# A helical minibinder against a Lentilactobacillus DUF5640 protein

A tyrosine sits on a strand of the target, just beyond a polar loop, offering both a ring to pack against and a hydroxyl for hydrogen bonding. The target is a DUF5640 domain-containing protein from Lentilactobacillus, and its partner here is an 88-residue minibinder.

Target sequence: MKFWKPIVLSVAGLSLGLAAANPSQSQASARSIPTSLRGTWTGVYKTTNHGYPFTIKIAKYTLAQNNYKYHLKTTKNAKASNTFTLSSKPNKKGYWRFILTSSNDKMYLKRTTKNGRAALIRYSYDENHKPVVQYLYHH

Starting binder: MTPREEAIKELEKVAKKVVKIGVKEAKKHPELSKKELPKKLIKLQEKELNEETKLLEKLLKKGFPAISYLAVQAEVFDAATNEFAKKI

The predicted pose of the binder on its target:
Amino acid sequence: MKFWKPIVLSVAGLSLGLAAANPSQSQASARSIPTSLRGTWTGVYKTTNHGYPFTIKIAKYTLAQNNYKYHLKTTKNAKASNTFTLSSKPNKKGYWRFILTSSNDKMYLKRTTKNGRAALIRYSYDENHKPVVQYLYHH
Amino acid sequence: MTPREEAIKELEKVAKKVVKIGVKEAKKHPELSKKELPKKLIKLQEKELNEETKLLEKLLKKGFPAISYLAVQAEVFDAATNEFAKKI
Repeated sequence: MKFWKPIVLSVAGLSLGLAAANPSQSQASARSIPTSLRGTWTGVYKTTNHGYPFTIKIAKYTLAQNNYKYHLKTTKNAKASNTFTLSSKPNKKGYWRFILTSSNDKMYLKRTTKNGRAALIRYSYDENHKPVVQYLYHH
Repeated sequence: MTPREEAIKELEKVAKKVVKIGVKEAKKHPELSKKELPKKLIKLQEKELNEETKLLEKLLKKGFPAISYLAVQAEVFDAATNEFAKKI
């Protein structure tokens, strides 16, 4: 019984990646994703009943959620809709800024340790400009 | 209709379809292993994913943040998980 619930619906929730188009030009950006952010990271969306797990995979030049990949913007892929830019250094609080080039949608990631585990903090802002904060733990 | 309301409405349609097919397959094949039934349902979910990606792109263009879309999706499919469990 319990086995069926998480498998069927968790895959649906984990697989929904992001893509959009809107150019963001002429700003300095990182040439690769920092090593400290790389890895496989698992978090849970807070929900009414069970929570909803998700996983992101971060490599040198890609950020992926399930089978969907977003690529660090380069001159070679400048027209692709599935790209992002990344701040060239972290801000004063240690956050790296990711911007989807097509929508100007932003998120911020910081490497940390929580409860003795390697973690990322993700900051985003909802449609009411309210912060959404999530912890993702190393897989 | 706001982008949030549109996301709820369209994602609920997808979730209802997935639950309906999933319940049918689970009841039809009580003998299926933990591997076999999830593989069939994963393929259905992957097909529906392309439609959800188009919805996300549409709503992003309207200024609806990705984090808000994903929160709606998580809540809708959390409710769908509950509904699935009640029916199997």

All structures are modelled, and every statement about binding is a prediction drawn from them, not a measurement. Each variant makes substitutions in the template, meaning the best binder so far, and is compared with it.

## Ile67→Trp

The short version for Ile67→Trp: worse predicted binding. On helix 4, isoleucine rests against target Ser124 and Val132. Tryptophan keeps the first contact but trades the second for target Leu100, Asp105 and Met107. The binder shifts, and its Ser68 loses a hydrogen bond to the backbone of target Glu127, suggesting that the indole is too bulky. Ile67 stays.

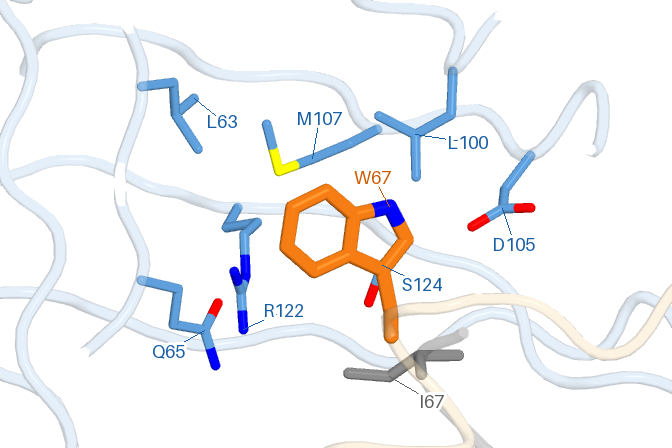
Ile67→Trp near target Leu100, Asp105, Met107 and Ser124, with the old side chain gray, the new one orange and target residues blue. Dashes in these pictures mark polar contacts in a single prediction; only those that persist from model to model count as bonds in the text.

## Leu32→Tyr + Lys34→Ile + Ile42→Thr

If Leu32→Tyr + Lys34→Ile + Ile42→Thr is introduced, the predicted verdict for binding is no change. Loop positions 32 and 34 at most graze the target's N-terminal segment, and position 42 on helix 2 has no lasting contact before or after. There seems little to gain or lose, and none is kept.

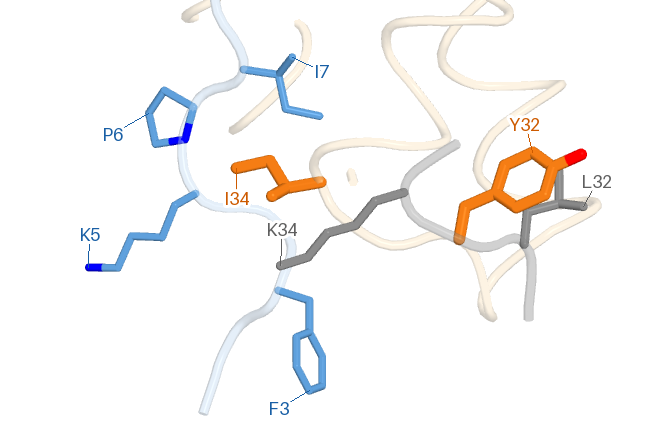
Lys34→Ile and Leu32→Tyr near target Phe3 and Lys5, with the old binder laid onto the new pose.

## Arg4→Lys

The Arg4→Lys variant shows essentially unchanged binding in the model. Although the pose moves, either residue on helix 1 forms a salt bridge with target Glu127, so either positive group appears to serve. The template keeps arginine.

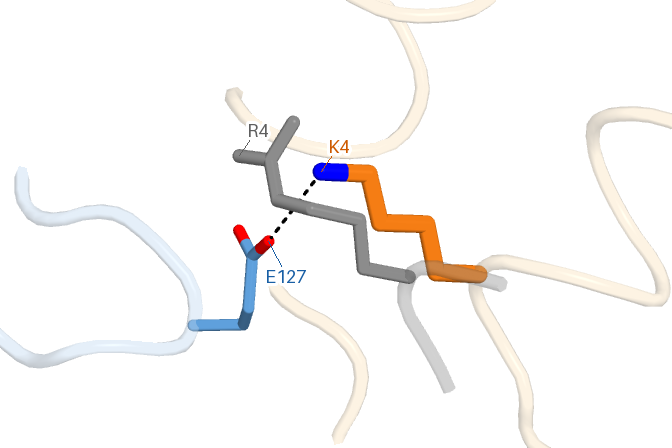
Arg4→Lys beside target Glu127.

## Gln45→Glu

For the Gln45→Glu variant, predicted affinity stays level with the template. This helix 2 position moves from target Val11 to Ile7 as the pose adjusts, and binder Phe77 picks up target Val8. The exchange looks roughly even, and glutamine remains.

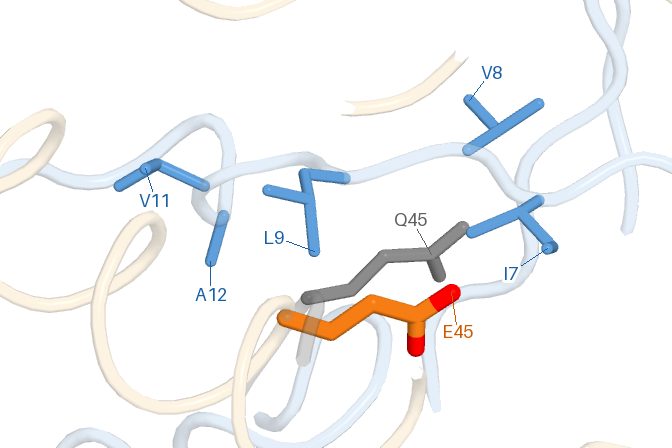
Gln45→Glu near target Ile7, Val8 and Val11.

## Ile67→Leu + Ala74→Arg + Thr81→Ser

In short, Ile67→Leu + Ala74→Arg + Thr81→Ser is predicted to bind far worse. In the template, these helix 4 residues meet target Ser124 and Val132, Tyr45 and Tyr52, and Lys5, respectively. The variant cannot be placed reliably and is dropped. A long, charged arginine may not fit where alanine meets two rings, but its effect cannot be separated from the others.

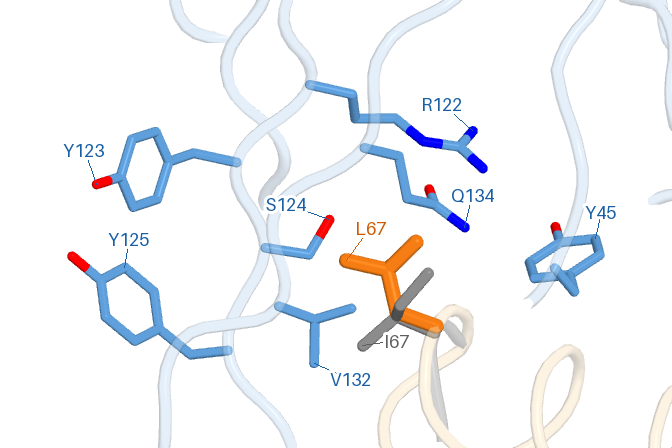
Ile67→Leu near target Tyr45, Ser124 and Val132, with the variant laid onto the template's pose.

## Glu46→Tyr

If Glu46→Tyr is introduced, binding is expected to improve. Glutamate on helix 2 only brushes target Asn67, whereas tyrosine lies against target Tyr52 and Asn66 and hydrogen-bonds to the backbone of target Pro53. The pose shifts, bringing binder Ile42 and Gln45 onto target Tyr52 too. The gain plausibly comes from engaging helix 2 with this strand. This variant becomes the template.

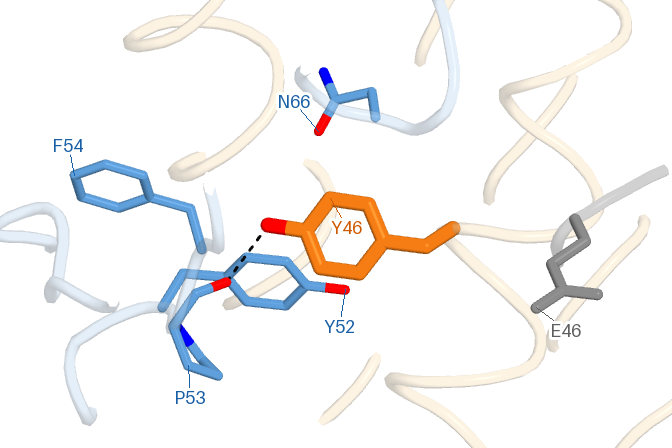
Glu46→Tyr near target Tyr52, Pro53 and Asn66, with the old binder laid onto the new pose.

## Asn50→His + Thr53→Ile + Gln73→Ser

The Asn50→His + Thr53→Ile + Gln73→Ser variant shows poorer computed binding. Position 50 lets go of target Asn67, and position 73 loses a faint contact with target Asn66. On helix 3, Ile53 keeps target Tyr68 and adds target Val11. The binder moves, taking its Ile42 and Gln45 contacts with target Tyr52 partly apart, which may explain the decline. The template stands.

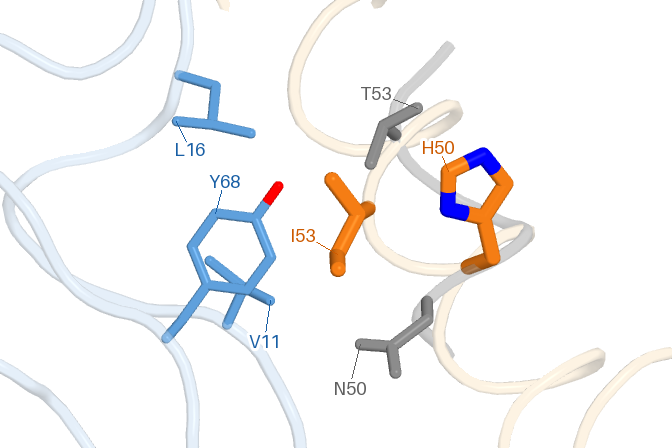
Thr53→Ile and Asn50→His near target Val11 and Tyr68, with the old binder laid onto the new pose.

## Ile42→Met

For Ile42→Met, modelled affinity holds about level. Isoleucine touches target Tyr52 and Pro53, while methionine reaches only the proline, and binder Tyr46 also slips off target Tyr52. These particular contacts seem dispensable here. Isoleucine is retained.

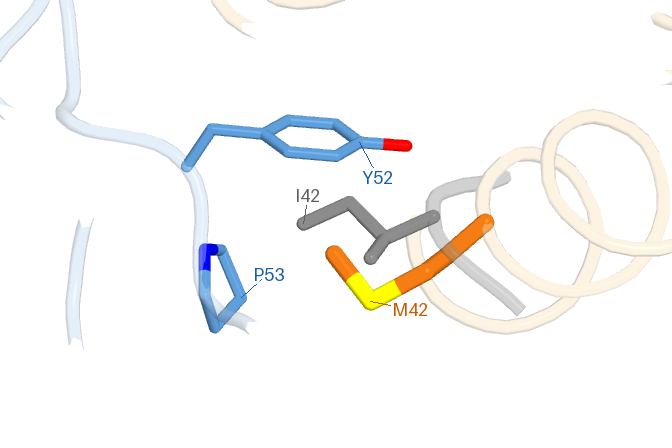
Ile42→Met beside target Tyr52 and Pro53.

## Ser68→Tyr

The short version for Ser68→Tyr: far worse predicted binding. Serine on helix 4 hydrogen-bonds to both the backbone and the side chain of target Glu127. Tyrosine makes neither bond, instead leaning on target Ile7, Leu9 and Asp126 in an altered pose. Its hydroxyl probably lies too far from the helix to replace serine's, and Ser68 stays.

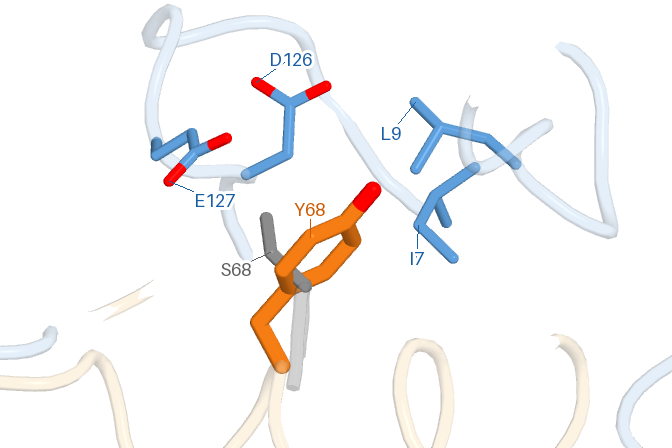
Ser68→Tyr among target Ile7, Leu9, Asp126 and Glu127.

## Asn50→His

If Asn50→His is introduced alone, the forecast for binding is no change. The helix 2 contact with target Asn67 disappears at no evident cost. The earlier decline with this substitution therefore probably involves Thr53→Ile, Gln73→Ser or the combination. Asparagine remains.

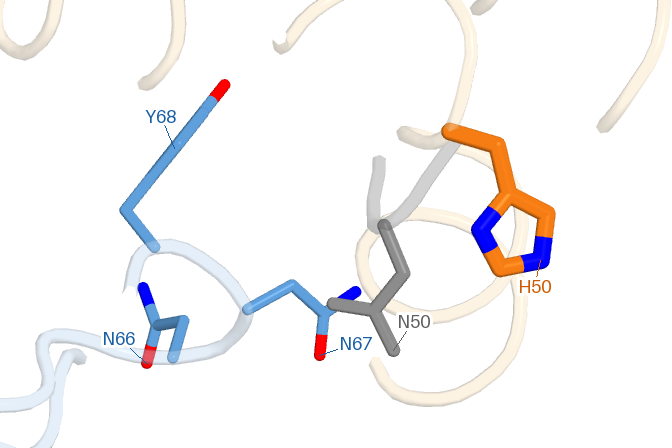
Asn50→His near target Asn66, Asn67 and Tyr68.

## Phe77→Met

The Phe77→Met variant shows better predicted binding. Both side chains reach from helix 4 to target Tyr52, and binder Ile42 loses its contact with that ring, so the contacts do not explain the gain. Flexible methionine may simply fit the tyrosine more comfortably. Met77 joins Tyr46 in the template.

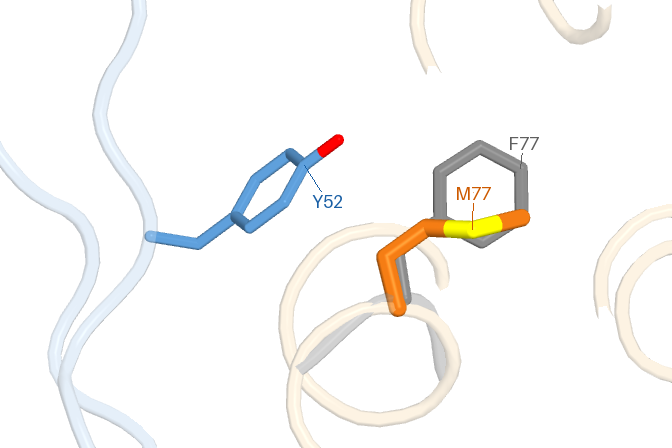
Phe77→Met beside target Tyr52.

## Ser68→Arg + Ala74→Ser + Asp78→Glu

For Ser68→Arg + Ala74→Ser + Asp78→Glu, computed affinity falls steeply. Three helix 4 contacts are disturbed at once: Ser68 with target Glu127, Ala74 with target Tyr45 and Tyr52, and Asp78's hydrogen bonds with target Thr47, Asn49 and His50. No dependable pose emerges. Longer side chains could spoil close-range hydrogen bonds, though no single substitution can be blamed. None is kept.

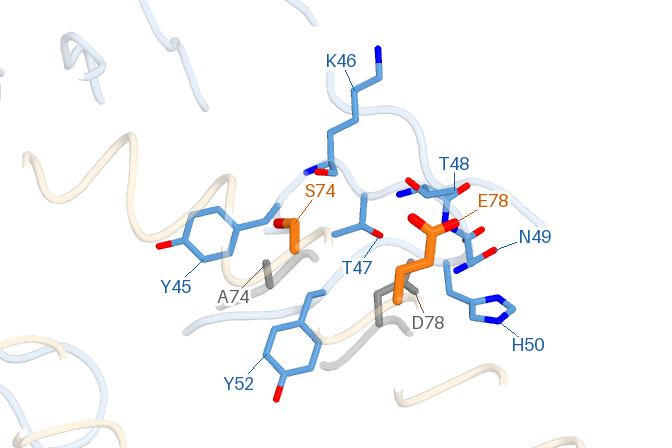
Asp78→Glu and Ala74→Ser near target Tyr45, Thr47, Asn49 and Tyr52, with the variant laid onto the template's pose.

## Tyr46→Val + Glu51→Lys + Ala85→Leu

In brief, Tyr46→Val + Glu51→Lys + Ala85→Leu is predicted to bind better. Valine gives up tyrosine's hydrogen bond but nestles against target Tyr52 and Pro53. Binder Lys51 and Leu85 only skim target Asn67 and His50, respectively.

Helix 2 resettles, with binder Ile42 meeting target His50, and binder Leu49 and Asn50 replacing Gln45 at target Tyr52. A smaller residue at 46 may permit this arrangement, but the credit belongs to the set. All three enter the template.

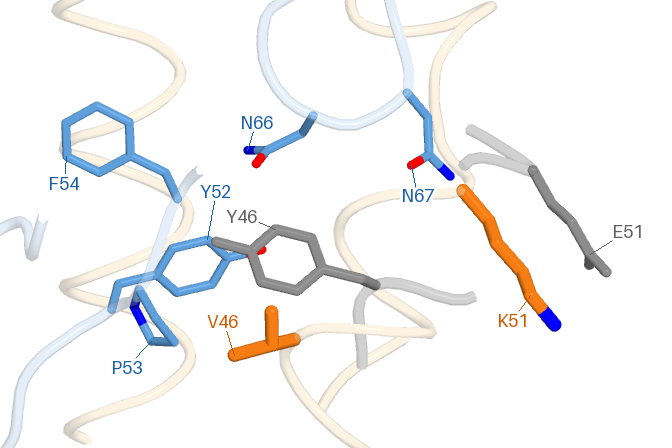
Tyr46→Val and Glu51→Lys near target Tyr52, Pro53 and Asn67.

## Ile42→Ala + Leu49→Val + Leu60→Ile

If Ile42→Ala + Leu49→Val + Leu60→Ile is introduced, binding is expected to suffer. Ala42 no longer reaches target His50, and Val49 scarcely reaches target Tyr52. On helix 3, Leu60 fits against target Tyr68, Tyr70 and Ser103, sharing a backbone hydrogen bond with the serine, while isoleucine makes only glancing contacts. Shortening or rebranching these side chains apparently loosens the packing, and the template is unchanged.

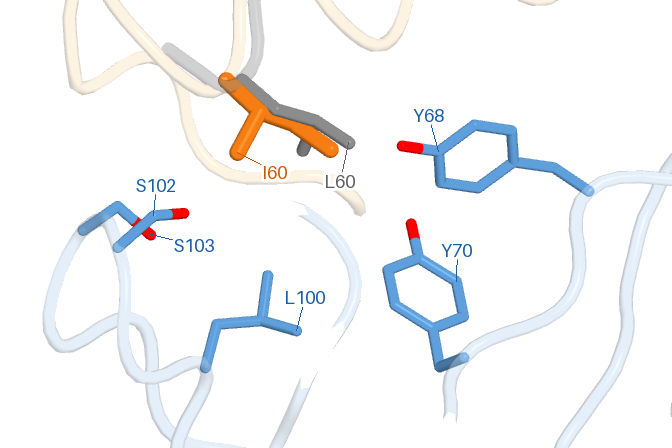
Leu60→Ile near target Tyr68, Tyr70 and Ser103.

## Lys35→Glu

The Lys35→Glu variant shows much poorer modelled binding. Neither residue at this helix 2 position holds a target contact, yet the pose changes and binder Ile42 and Val46 lose their packing against target His50, Tyr52 and Pro53. Local contacts do not explain the movement. Lysine stays.

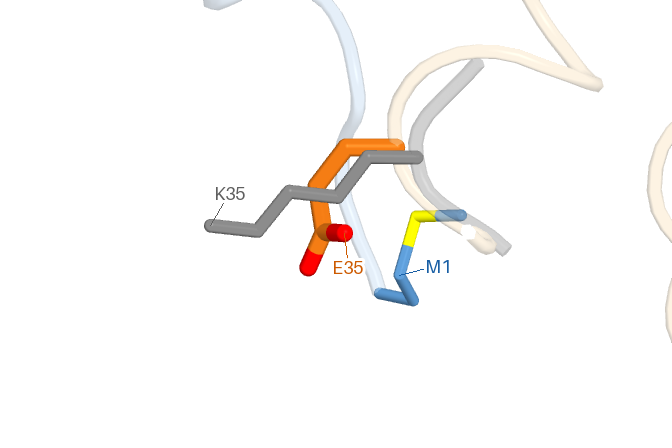
Lys35→Glu with target Met1, the old binder laid onto the new pose.

## Val46→Asn + Thr53→Pro + Ile67→Val

For Val46→Asn + Thr53→Pro + Ile67→Val, predicted affinity falls below the template's. Polar Asn46 hardly meets target Tyr52, and Pro53, which may distort helix 3, only grazes target Tyr68. Val67 keeps target Ser124 and Val132 but loses target Tyr45, Tyr125 and Asp126. Any of these losses could contribute, and the set is dropped.

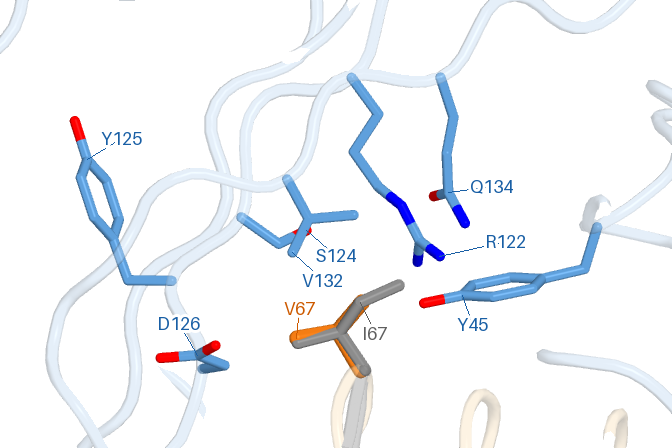
Ile67→Val among target Tyr45, Ser124, Tyr125, Asp126 and Val132.

## Lys35→Tyr

The short version for Lys35→Tyr: far worse predicted binding. Position 35 again makes no lasting contact, and again the binder shifts and loses the packing of its Ile42 and Val46. Since neutral tyrosine and acidic glutamate fare alike, the loss of lysine itself seems to matter, perhaps through an indirect effect on helix 2. The template keeps Lys35.

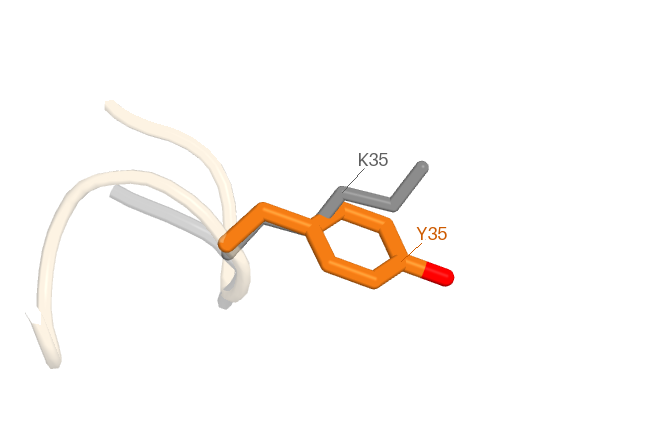
Lys35→Tyr, with the old binder laid onto the new pose and no target residue close enough to draw.

## The resulting design

The best design overall is the Tyr46→Val + Glu51→Lys + Ala85→Leu variant. Relative to the start it carries Glu46→Val + Glu51→Lys + Phe77→Met + Ala85→Leu. It is predicted to bind far better than the start, and its interface is modelled with confidence.

Final binder: MTPREEAIKELEKVAKKVVKIGVKEAKKHPELSKKELPKKLIKLQVKELNKETKLLEKLLKKGFPAISYLAVQAEVMDAATNEFLKKI

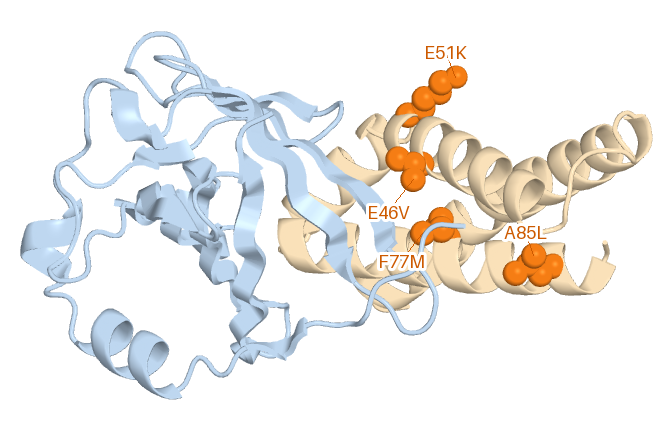
The whole final complex, with the target pale blue, the binder pale orange and side chains that differ from the start as orange spheres.

## What this target wants from a binder

The predictions favor surrounding target Tyr52 with mostly nonpolar side chains from two helices: Val46 and Leu49 on helix 2, and Leu70, Ala74 and Met77 on helix 4. Methionine is preferred to phenylalanine at 77, and designs with tyrosine or valine at 46 outrank those with glutamate. Binder Leu60 and Ile67 extend the packing toward target Tyr68 and Ser124, respectively.

They also favor short polar side chains facing the target's loops: binder Ser68 for target Glu127, and binder Asp78 for target Thr47, Asn49 and His50. Either arginine or lysine at binder position 4 supplies the salt bridge.

The models argue against large aromatics at binder positions 67 and 68, and against replacing Lys35 despite its lack of contacts. Enlarging Ala74, lengthening Asp78 and trimming the nonpolar contacts also look unfavorable, although that evidence comes only from combined substitutions.